# Editing a nanobody against an acyl carrier protein

The starting design was a 126-residue nanobody set against a helical face of an acyl carrier protein from Bacteroidota. All structures and binding outcomes here come from computation, with nothing measured.

Target sequence: MEIKEFIEKFAEIFDETDASTLTPETKFREIDEWSSISALGVIALADEEFDVELSGSELRQVNTIQELYNLISSK

Starting nanobody: QVQLQESGGGLVQAGGSLTLSCAVSGLTSSIKLDGWFRQAPGKEREFVAAILKRGDNEYYTDSVKGRFTISRDNAKNTVFLQMNSLKPEDTAVYYCAALVRFRYLVKTGKRSGVYWGQGTQVTVSS

Predicted structure:
Amino acid sequence: MEIKEFIEKFAEIFDETDASTLTPETKFREIDEWSSISALGVIALADEEFDVELSGSELRQVNTIQELYNLISSK
Amino acid sequence: QVQLQESGGGLVQAGGSLTLSCAVSGLTSSIKLDGWFRQAPGKEREFVAAILKRGDNEYYTDSVKGRFTISRDNAKNTVFLQMNSLKPEDTAVYYCAALVRFRYLVKTGKRSGVYWGQGTQVTVSS
Repeated sequence: MEIKEFIEKFAEIFDETDASTLTPETKFREIDEWSSISALGVIALADEEFDVELSGSELRQVNTIQELYNLISSK
Repeated sequence: QVQLQESGGGLVQAGGSLTLSCAVSGLTSSIKLDGWFRQAPGKEREFVAAILKRGDNEYYTDSVKGRFTISRDNAKNTVFLQMNSLKPEDTAVYYCAALVRFRYLVKTGKRSGVYWGQGTQVTVSS
């Protein structure tokens, strides 16, 4: 999966935030809609789309969408 | 649509135990994970525990690890939260939640991906 497609799927976690407002350099916790539910959404995305178990501690180690994509892709 | 109904709340002394239940109905095949959240008076709703539909992986907030256990009975479409060693700070309304698959949302992304129950009160007296 290419990063552009990843960004589109990542944006689906949110009701108000469009993929067009996001870049690989976006710090995802700084998205206005970000919450504890968003973190669960990322964990579910990793499981559903990548068949990857993403832990909360692993998620805390990354800050940008590019870093998140790299983390999930390396697993 | 997904509907959730909590039960099992009540008044309990510190150190005691309660089991919360969440009956889940409707389009349950669309659910990716089930969870429990809680809200104390004057505070924001906070995450307590979650269980993935696939693989049954469990996640807990730090303050409840070792005391609370989330589980699921797929035959009954019911999610449980076993709460042991309860403390007064655990007093809150507990909400069951279901996170549904976001990849089926229309391109607008405006539908909620989370369904909530009505809440059940847990009160822990000292």

Numbering runs sequentially along each chain and follows no antibody scheme.

The nanobody's framework residues Phe37, Phe47 and Trp116, together with Leu33 of CDR1, covered a hydrophobic patch formed by the target's Ile37 and Leu40. From CDR2, Tyr59 rested on the target's Ile43 and Leu52 on Asp47, while Arg54 formed salt bridges with Asp47 and Asp51 and Asn57 hydrogen-bonded to Glu53. Lys32 of CDR1 lay against the target's Glu48, and Arg103 of CDR3 paired with Glu48 and Glu49.

Each variant was made from the best design so far, called the baseline, and compared with it. Edits always refer to the nanobody.

## Leu33Ser + Leu52His

With Leu33Ser + Leu52His in place, the target was predicted to be engaged less well than by the baseline. Leu33 had touched the target's Leu40, and Leu52 its Asp47. Replacing both with more polar residues may have cost hydrophobic packing, but the variant could not be placed reliably and neither edit was isolated. Both leucines stayed.

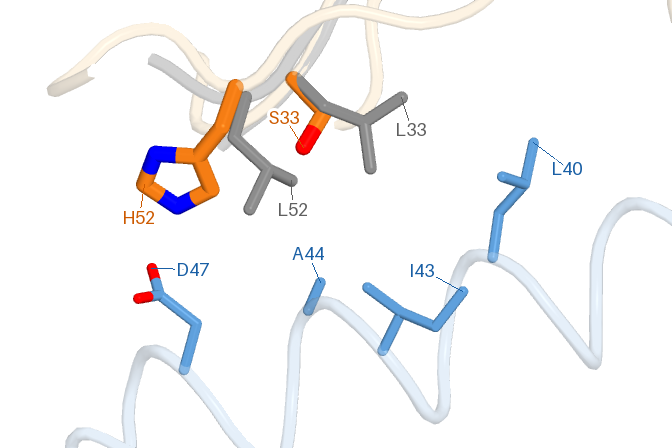
Leu33Ser + Leu52His laid onto the earlier pose near the target's Leu40 and Asp47, with old side chains in gray, new ones in orange and target residues in blue. Here and below, any dashes link polar atoms that lie close in one sampled model; the text counts only contacts that most of the models share.

## Lys32Tyr + Lys110Tyr

In this binder, Lys32Tyr + Lys110Tyr left predicted binding about the same. Lys32 had leaned on the target's Glu48, while Lys110 in CDR3 only grazed Asp15 and Glu16. The variant's pose was too uncertain to explain why losing these positive charges mattered so little. The baseline stood.

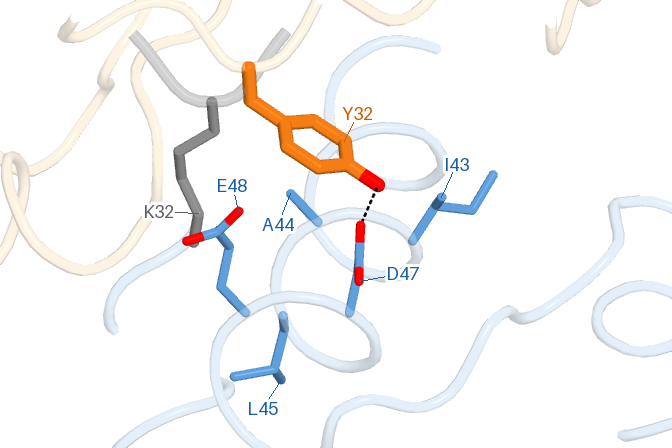
Lys32Tyr near the target's Ala44, Asp47 and Glu48.

## Thr108Ala

For Thr108Ala, predicted binding held. This CDR3 threonine had no consistent contact with the target, so trimming it probably sacrificed little, although the variant's placement was uncertain. The edit was not kept.

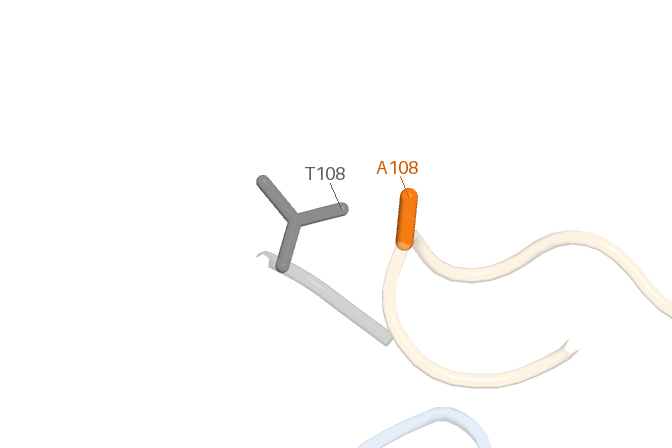
Thr108Ala, with no target residue close enough to be drawn.

## Arg54Lys + Gly113Ser

Computationally, the binder carrying Arg54Lys + Gly113Ser bound comparably to the baseline. Lysine kept the positive charge but only brushed the target's Asp47, where arginine had bridged to Asp47 and Asp51. Position 113 in CDR3 made no lasting contact either way. Those particular salt bridges were apparently dispensable here, but the baseline was retained.

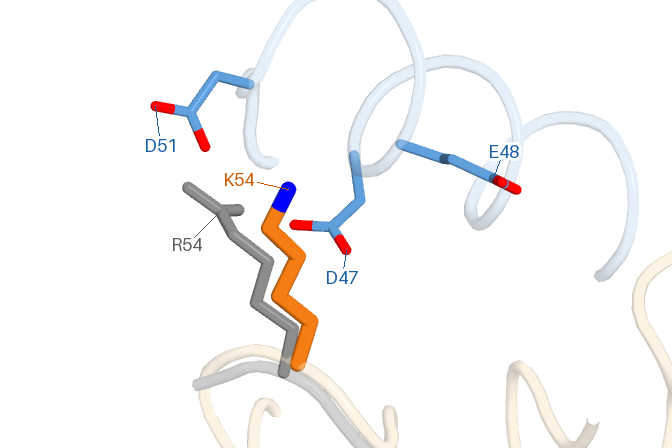
Arg54Lys beside the target's Asp47, Glu48 and Asp51.

## Leu33Ile + Arg54Ile

With Leu33Ile + Arg54Ile, modelled engagement of the target fell below the baseline's. The edits reshaped the side chain on the target's Leu40 and put a hydrophobic one where arginine had met Asp47 and Asp51. Unlike lysine, isoleucine offers those acids no countercharge, a plausible cost, though no dependable pose emerged to check it. The pair was dropped.

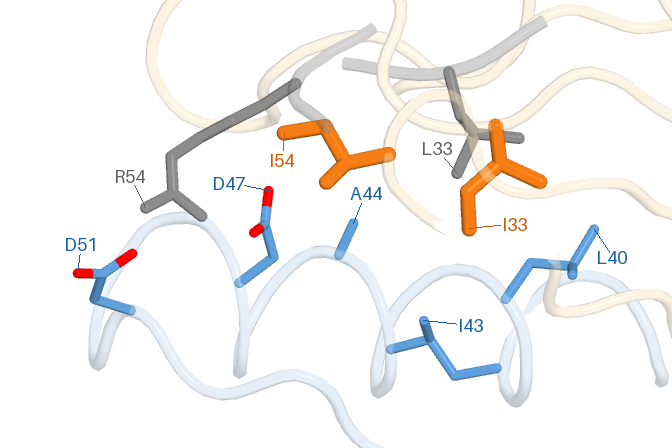
Leu33Ile + Arg54Ile near the target's Leu40, Asp47 and Asp51.

## Lys32Arg + Lys110Trp

Lys32Arg + Lys110Trp did not appreciably alter predicted binding. The first edit preserved a positive charge where lysine had met the target's Glu48, and the second put a bulky ring at a position that had hardly reached Asp15 and Glu16. The new contacts could not be established, and the baseline was unchanged.

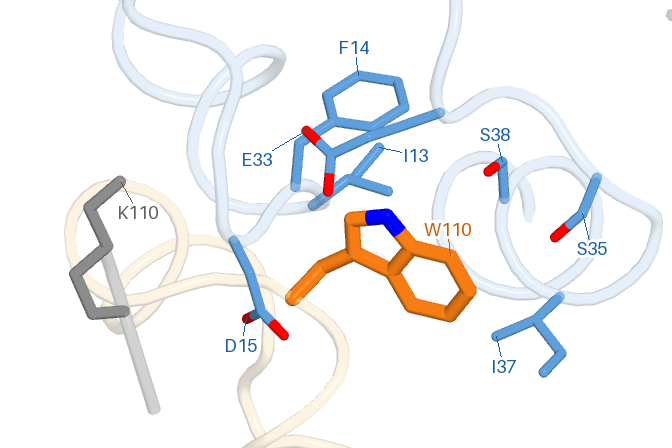
Lys110Trp laid onto the earlier pose near the target's Phe14, Asp15 and Glu33.

## Tyr59Phe + Leu99Ser

In the case of Tyr59Phe + Leu99Ser, computed binding stayed level. The pose shifted, with Phe59 lying on the target's Leu40 as well as Ile43, and Ser99 in CDR3 giving up leucine's faint contacts around Leu40.

Elsewhere, the nanobody's Phe47 reached Ile37, and Phe102 met Ala44 and made a backbone hydrogen bond to Glu48. Meanwhile Lys32 left Glu48, Phe37 left Leu40 and Trp116 left Ile37. Gains and losses may have cancelled, and neither edit was adopted.

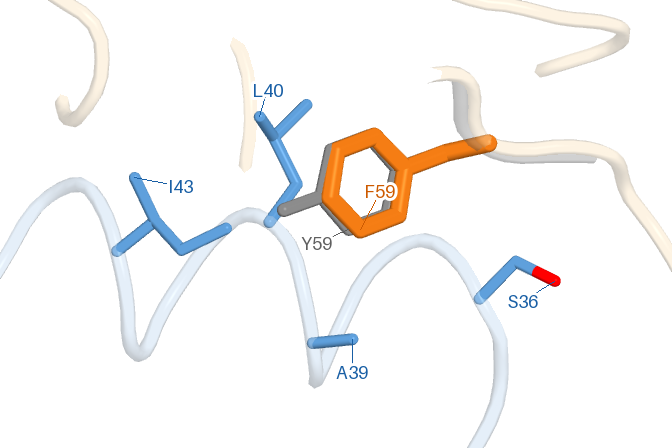
Tyr59Phe near the target's Leu40 and Ile43, with the old binder laid onto the new pose.

## Leu33Ile + Arg111Thr

The binder carrying Leu33Ile + Arg111Thr was predicted to bind much like the baseline. Leu33 had sat on the target's Leu40, and Arg111 in CDR3 had only skimmed Asp15. The variant's pose was unresolved and the baseline stood. Still, the tolerance of Ile33 here suggests that Arg54Ile was the costlier half of the earlier pair.

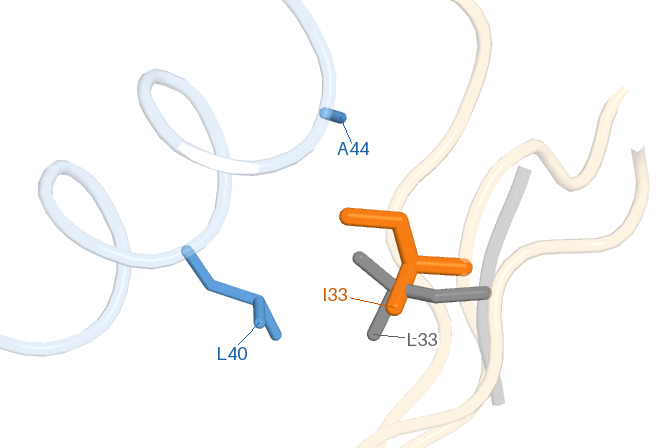
Leu33Ile next to the target's Leu40 and Ala44.

## Asn57Ser + Ser112Ile

With Asn57Ser + Ser112Ile in place, the target was predicted to be engaged better than by the baseline. Ser57 preserved asparagine's packing and hydrogen bond with the target's Glu53. In CDR3, Ser112 had scarcely touched Asp15, whereas Ile112 settled against Ile13. The nanobody's Leu52 also gained contact with Ile43.

Added hydrophobic packing is a reasonable explanation, since it shields nonpolar surface from water, but the edits were not tested separately. This variant became the baseline.

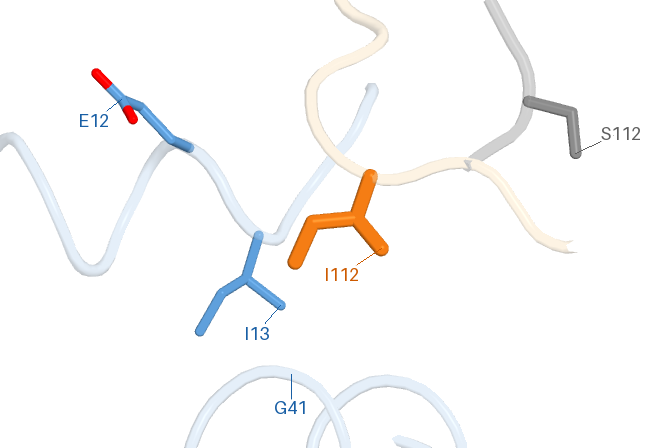
Ser112Ile near the target's Glu12, Ile13 and Gly41, with the old binder laid onto the new pose.

## Gly55Ser + Arg111Lys

In this binder, Gly55Ser + Arg111Lys boosted predicted binding. Gly55 in CDR2 had made no regular contact, but serine hydrogen-bonded to the target's Asp47, and neighboring Arg54 packed against Asp47 and Asp51. Arg111 had by now been resting on Glu12; lysine instead lay along Phe14 and Asp15 and hydrogen-bonded to the Asp15 backbone.

The nanobody lost Arg103's salt bridge to Glu48 and Leu99's contact with Leu40, but its Lys65 was no longer close to the like-charged Arg60 of the target. The new hydrogen bonds and reduced repulsion may have outweighed the losses. Both edits were carried forward.

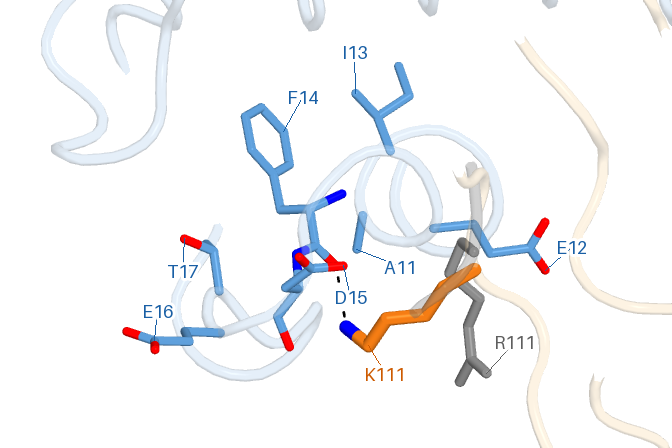
Arg111Lys beside the target's Glu12, Phe14 and Asp15.

## Lys32Arg

For Lys32Arg on its own, predicted binding improved. In this baseline, Lys32 touched the target's Ala44 and formed a salt bridge with Glu48. Arginine kept the bridge and packed on Glu48 itself, while the nanobody's Arg54 lost its packing on Asp51.

Arginine's broad, flat guanidinium group may have suited the glutamate better. The same edit had been neutral alongside Lys110Trp in the starting design, so its benefit seems to depend on context. Arg32 joined the baseline.

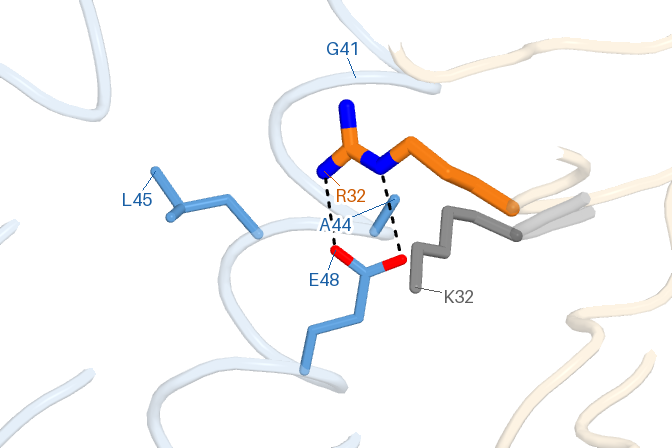
Lys32Arg near the target's Ala44 and Glu48.

## Leu33Phe + Ser55Tyr

Computationally, the binder carrying Leu33Phe + Ser55Tyr bound unfavorably compared with the baseline. Phe33 extended from the target's Leu40 to Ile43. Tyr55 traded serine's hydrogen bond to Asp47 for one to the Asp51 backbone and spread over Asp47, Val52 and Glu53.

The nanobody also gained contacts through Phe47, Ala50 and Ser57, yet Phe37 came off Leu40, Leu52 off Ile43 and Trp116 off Ile37. The bulkier rings may have disturbed more valuable packing than they added. They were discarded.

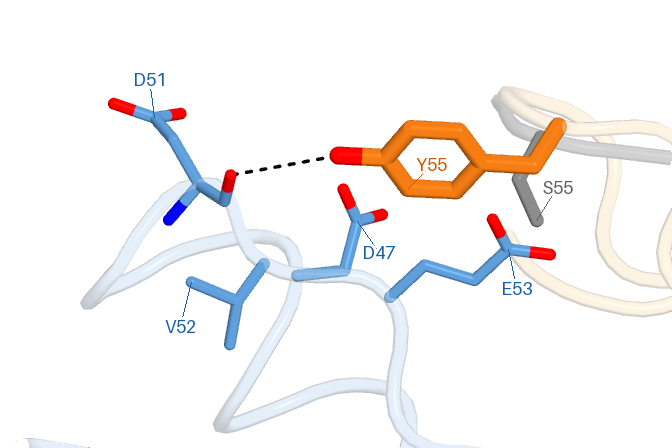
Ser55Tyr near the target's Asp47, Asp51, Val52 and Glu53, with the old binder laid onto the new pose.

## Thr108Ser

With Thr108Ser, the target was engaged about as well as by the baseline in the model. Neither residue made sustained contact, which fits the earlier indifference to alanine here. Threonine remained.

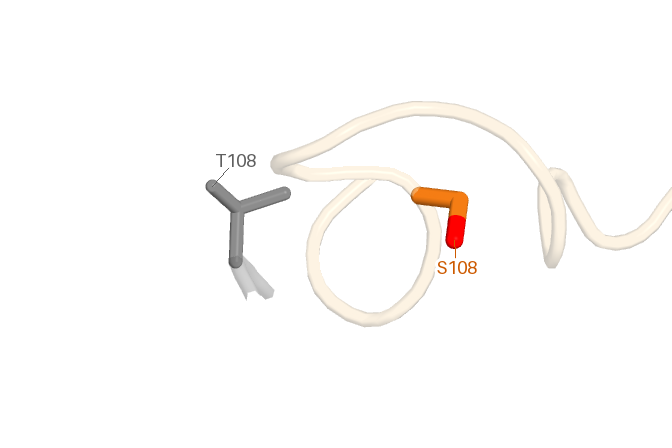
Thr108Ser with the old binder laid onto the new pose and no target residue near enough to be drawn.

## Arg32Tyr

Arg32Tyr sharply reduced predicted binding. Tyrosine packed on the target's Ala44 and Glu48, and the nanobody's Arg54 regained its packing on Asp51, but the salt bridge from position 32 to Glu48 was gone.

That charge pair appears to have mattered greatly in this baseline. Tyr32 had been tolerated alongside Lys110Tyr in the starting design, perhaps because Lys32 made no such bridge there. Arg32 stayed.

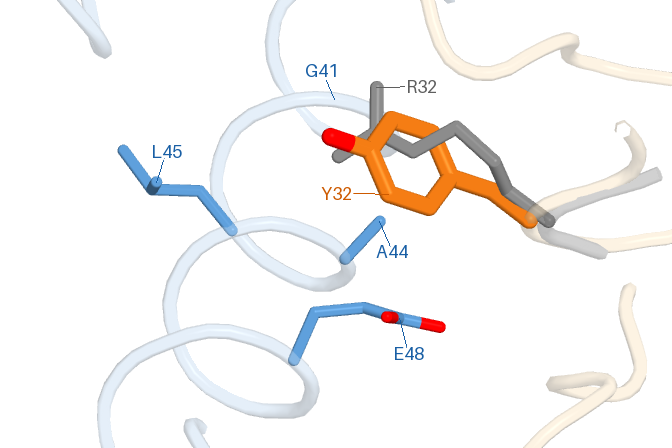
Arg32Tyr facing the target's Ala44, Leu45 and Glu48.

## Leu99Val

For Leu99Val, predicted binding held steady. Leucine had been in only glancing contact with the target's Ile37, Leu40 and Gly41. Valine packed on Ile37, and the nanobody's Ala50 picked up Leu40. The contacts do not explain why this extra packing brought no gain, and the edit was set aside.

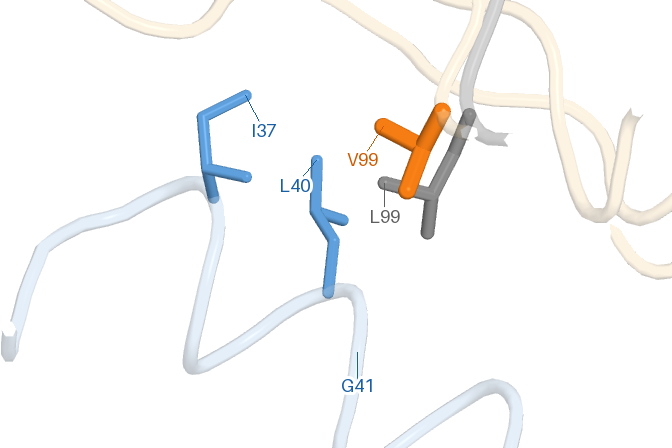
Leu99Val near the target's Ile37, Leu40 and Gly41.

## Leu52Ile + Ile112Tyr

The binder carrying Leu52Ile + Ile112Tyr was computed to bind far less favorably than the baseline. Ile52 kept leucine's contact with the target's Asp47 but lost Ile43. Tyr112 stayed on Ile13 and added a hydrogen bond to Glu48. The nanobody's Arg101 gained a salt bridge with Glu49 but also approached the target's positively charged Lys9.

Lost packing and charge repulsion could both have contributed, and the cost cannot be assigned to either edit. Neither was kept.

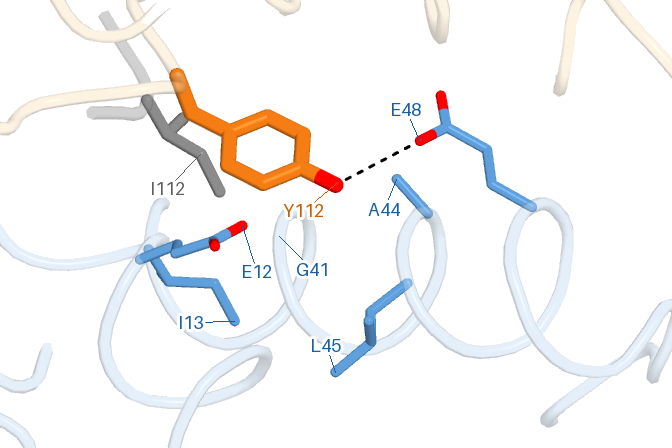
Ile112Tyr near the target's Ile13, Leu45 and Glu48.

## Tyr59Ile + Arg101Ser

With Tyr59Ile + Arg101Ser in place, predicted engagement was much poorer than the baseline's. Ile59 still touched the target's Ile43 but could not make tyrosine's hydrogen bond to the Leu54 backbone. Ser101 in CDR3 had no stable contact, where arginine had formed a salt bridge with Glu48.

Either loss could have mattered. Phe59 also lacks the hydroxyl and had been tolerated, though in a different baseline and pose. These edits were dropped.

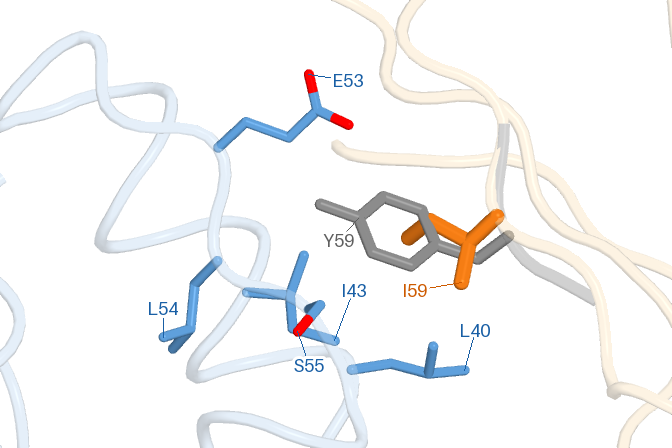
Tyr59Ile near the target's Ile43 and Leu54.

## What this target wants from a binder

The best design carried Lys32Arg + Gly55Ser + Asn57Ser + Arg111Lys + Ser112Ile. It was predicted to bind far better than the starting nanobody, with a confidently modelled interface.

Final nanobody: QVQLQESGGGLVQAGGSLTLSCAVSGLTSSIRLDGWFRQAPGKEREFVAAILKRSDSEYYTDSVKGRFTISRDNAKNTVFLQMNSLKPEDTAVYYCAALVRFRYLVKTGKKIGVYWGQGTQVTVSS

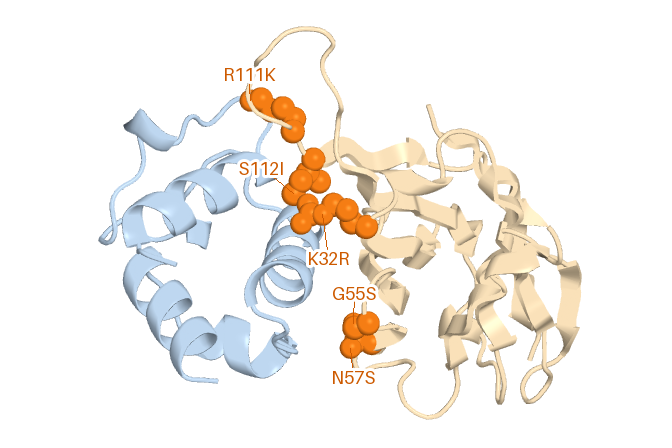
The whole final complex, with the target in pale blue, the binder in pale orange and side chains that differ from the start as orange spheres.

The predictions favor a hydrophobic center that covers the target's Ile37, Leu40 and Ile43. In the final nanobody, Phe37, Val114 and Trp116 met Ile37; Leu33, Phe37 and Phe47 met Leu40; and Leu52 and Tyr59 met Ile43. Ile112 extended the packing to the target's Ile13, and Tyr59 also bonded to its Leu54 backbone.

Around that center, they favor positive charges and hydrogen-bond donors facing the target's acids. The clearest case was arginine at nanobody position 32, paired with Glu48 and supported by single edits. Arg101 shared that glutamate, while Arg54 met Asp47 and Asp51 and the small Ser55 bonded to Asp47. Ser57 and Lys111 arrived in favorable pairs but were not among the final model's main contacts.

The predictions argue against removing the charge at position 32 once it bridges to Glu48. With less certainty, because the edits came in pairs, they also disfavor uncharged residues at 54 and 101, polar replacements for Leu33 and Leu52, isoleucine at 52 or 59, and bulky rings at 33, 55 and 112. Extra contacts alone did not improve predicted binding, and variants that gave up the Ile43 packing of Leu52 fared worse despite gaining others.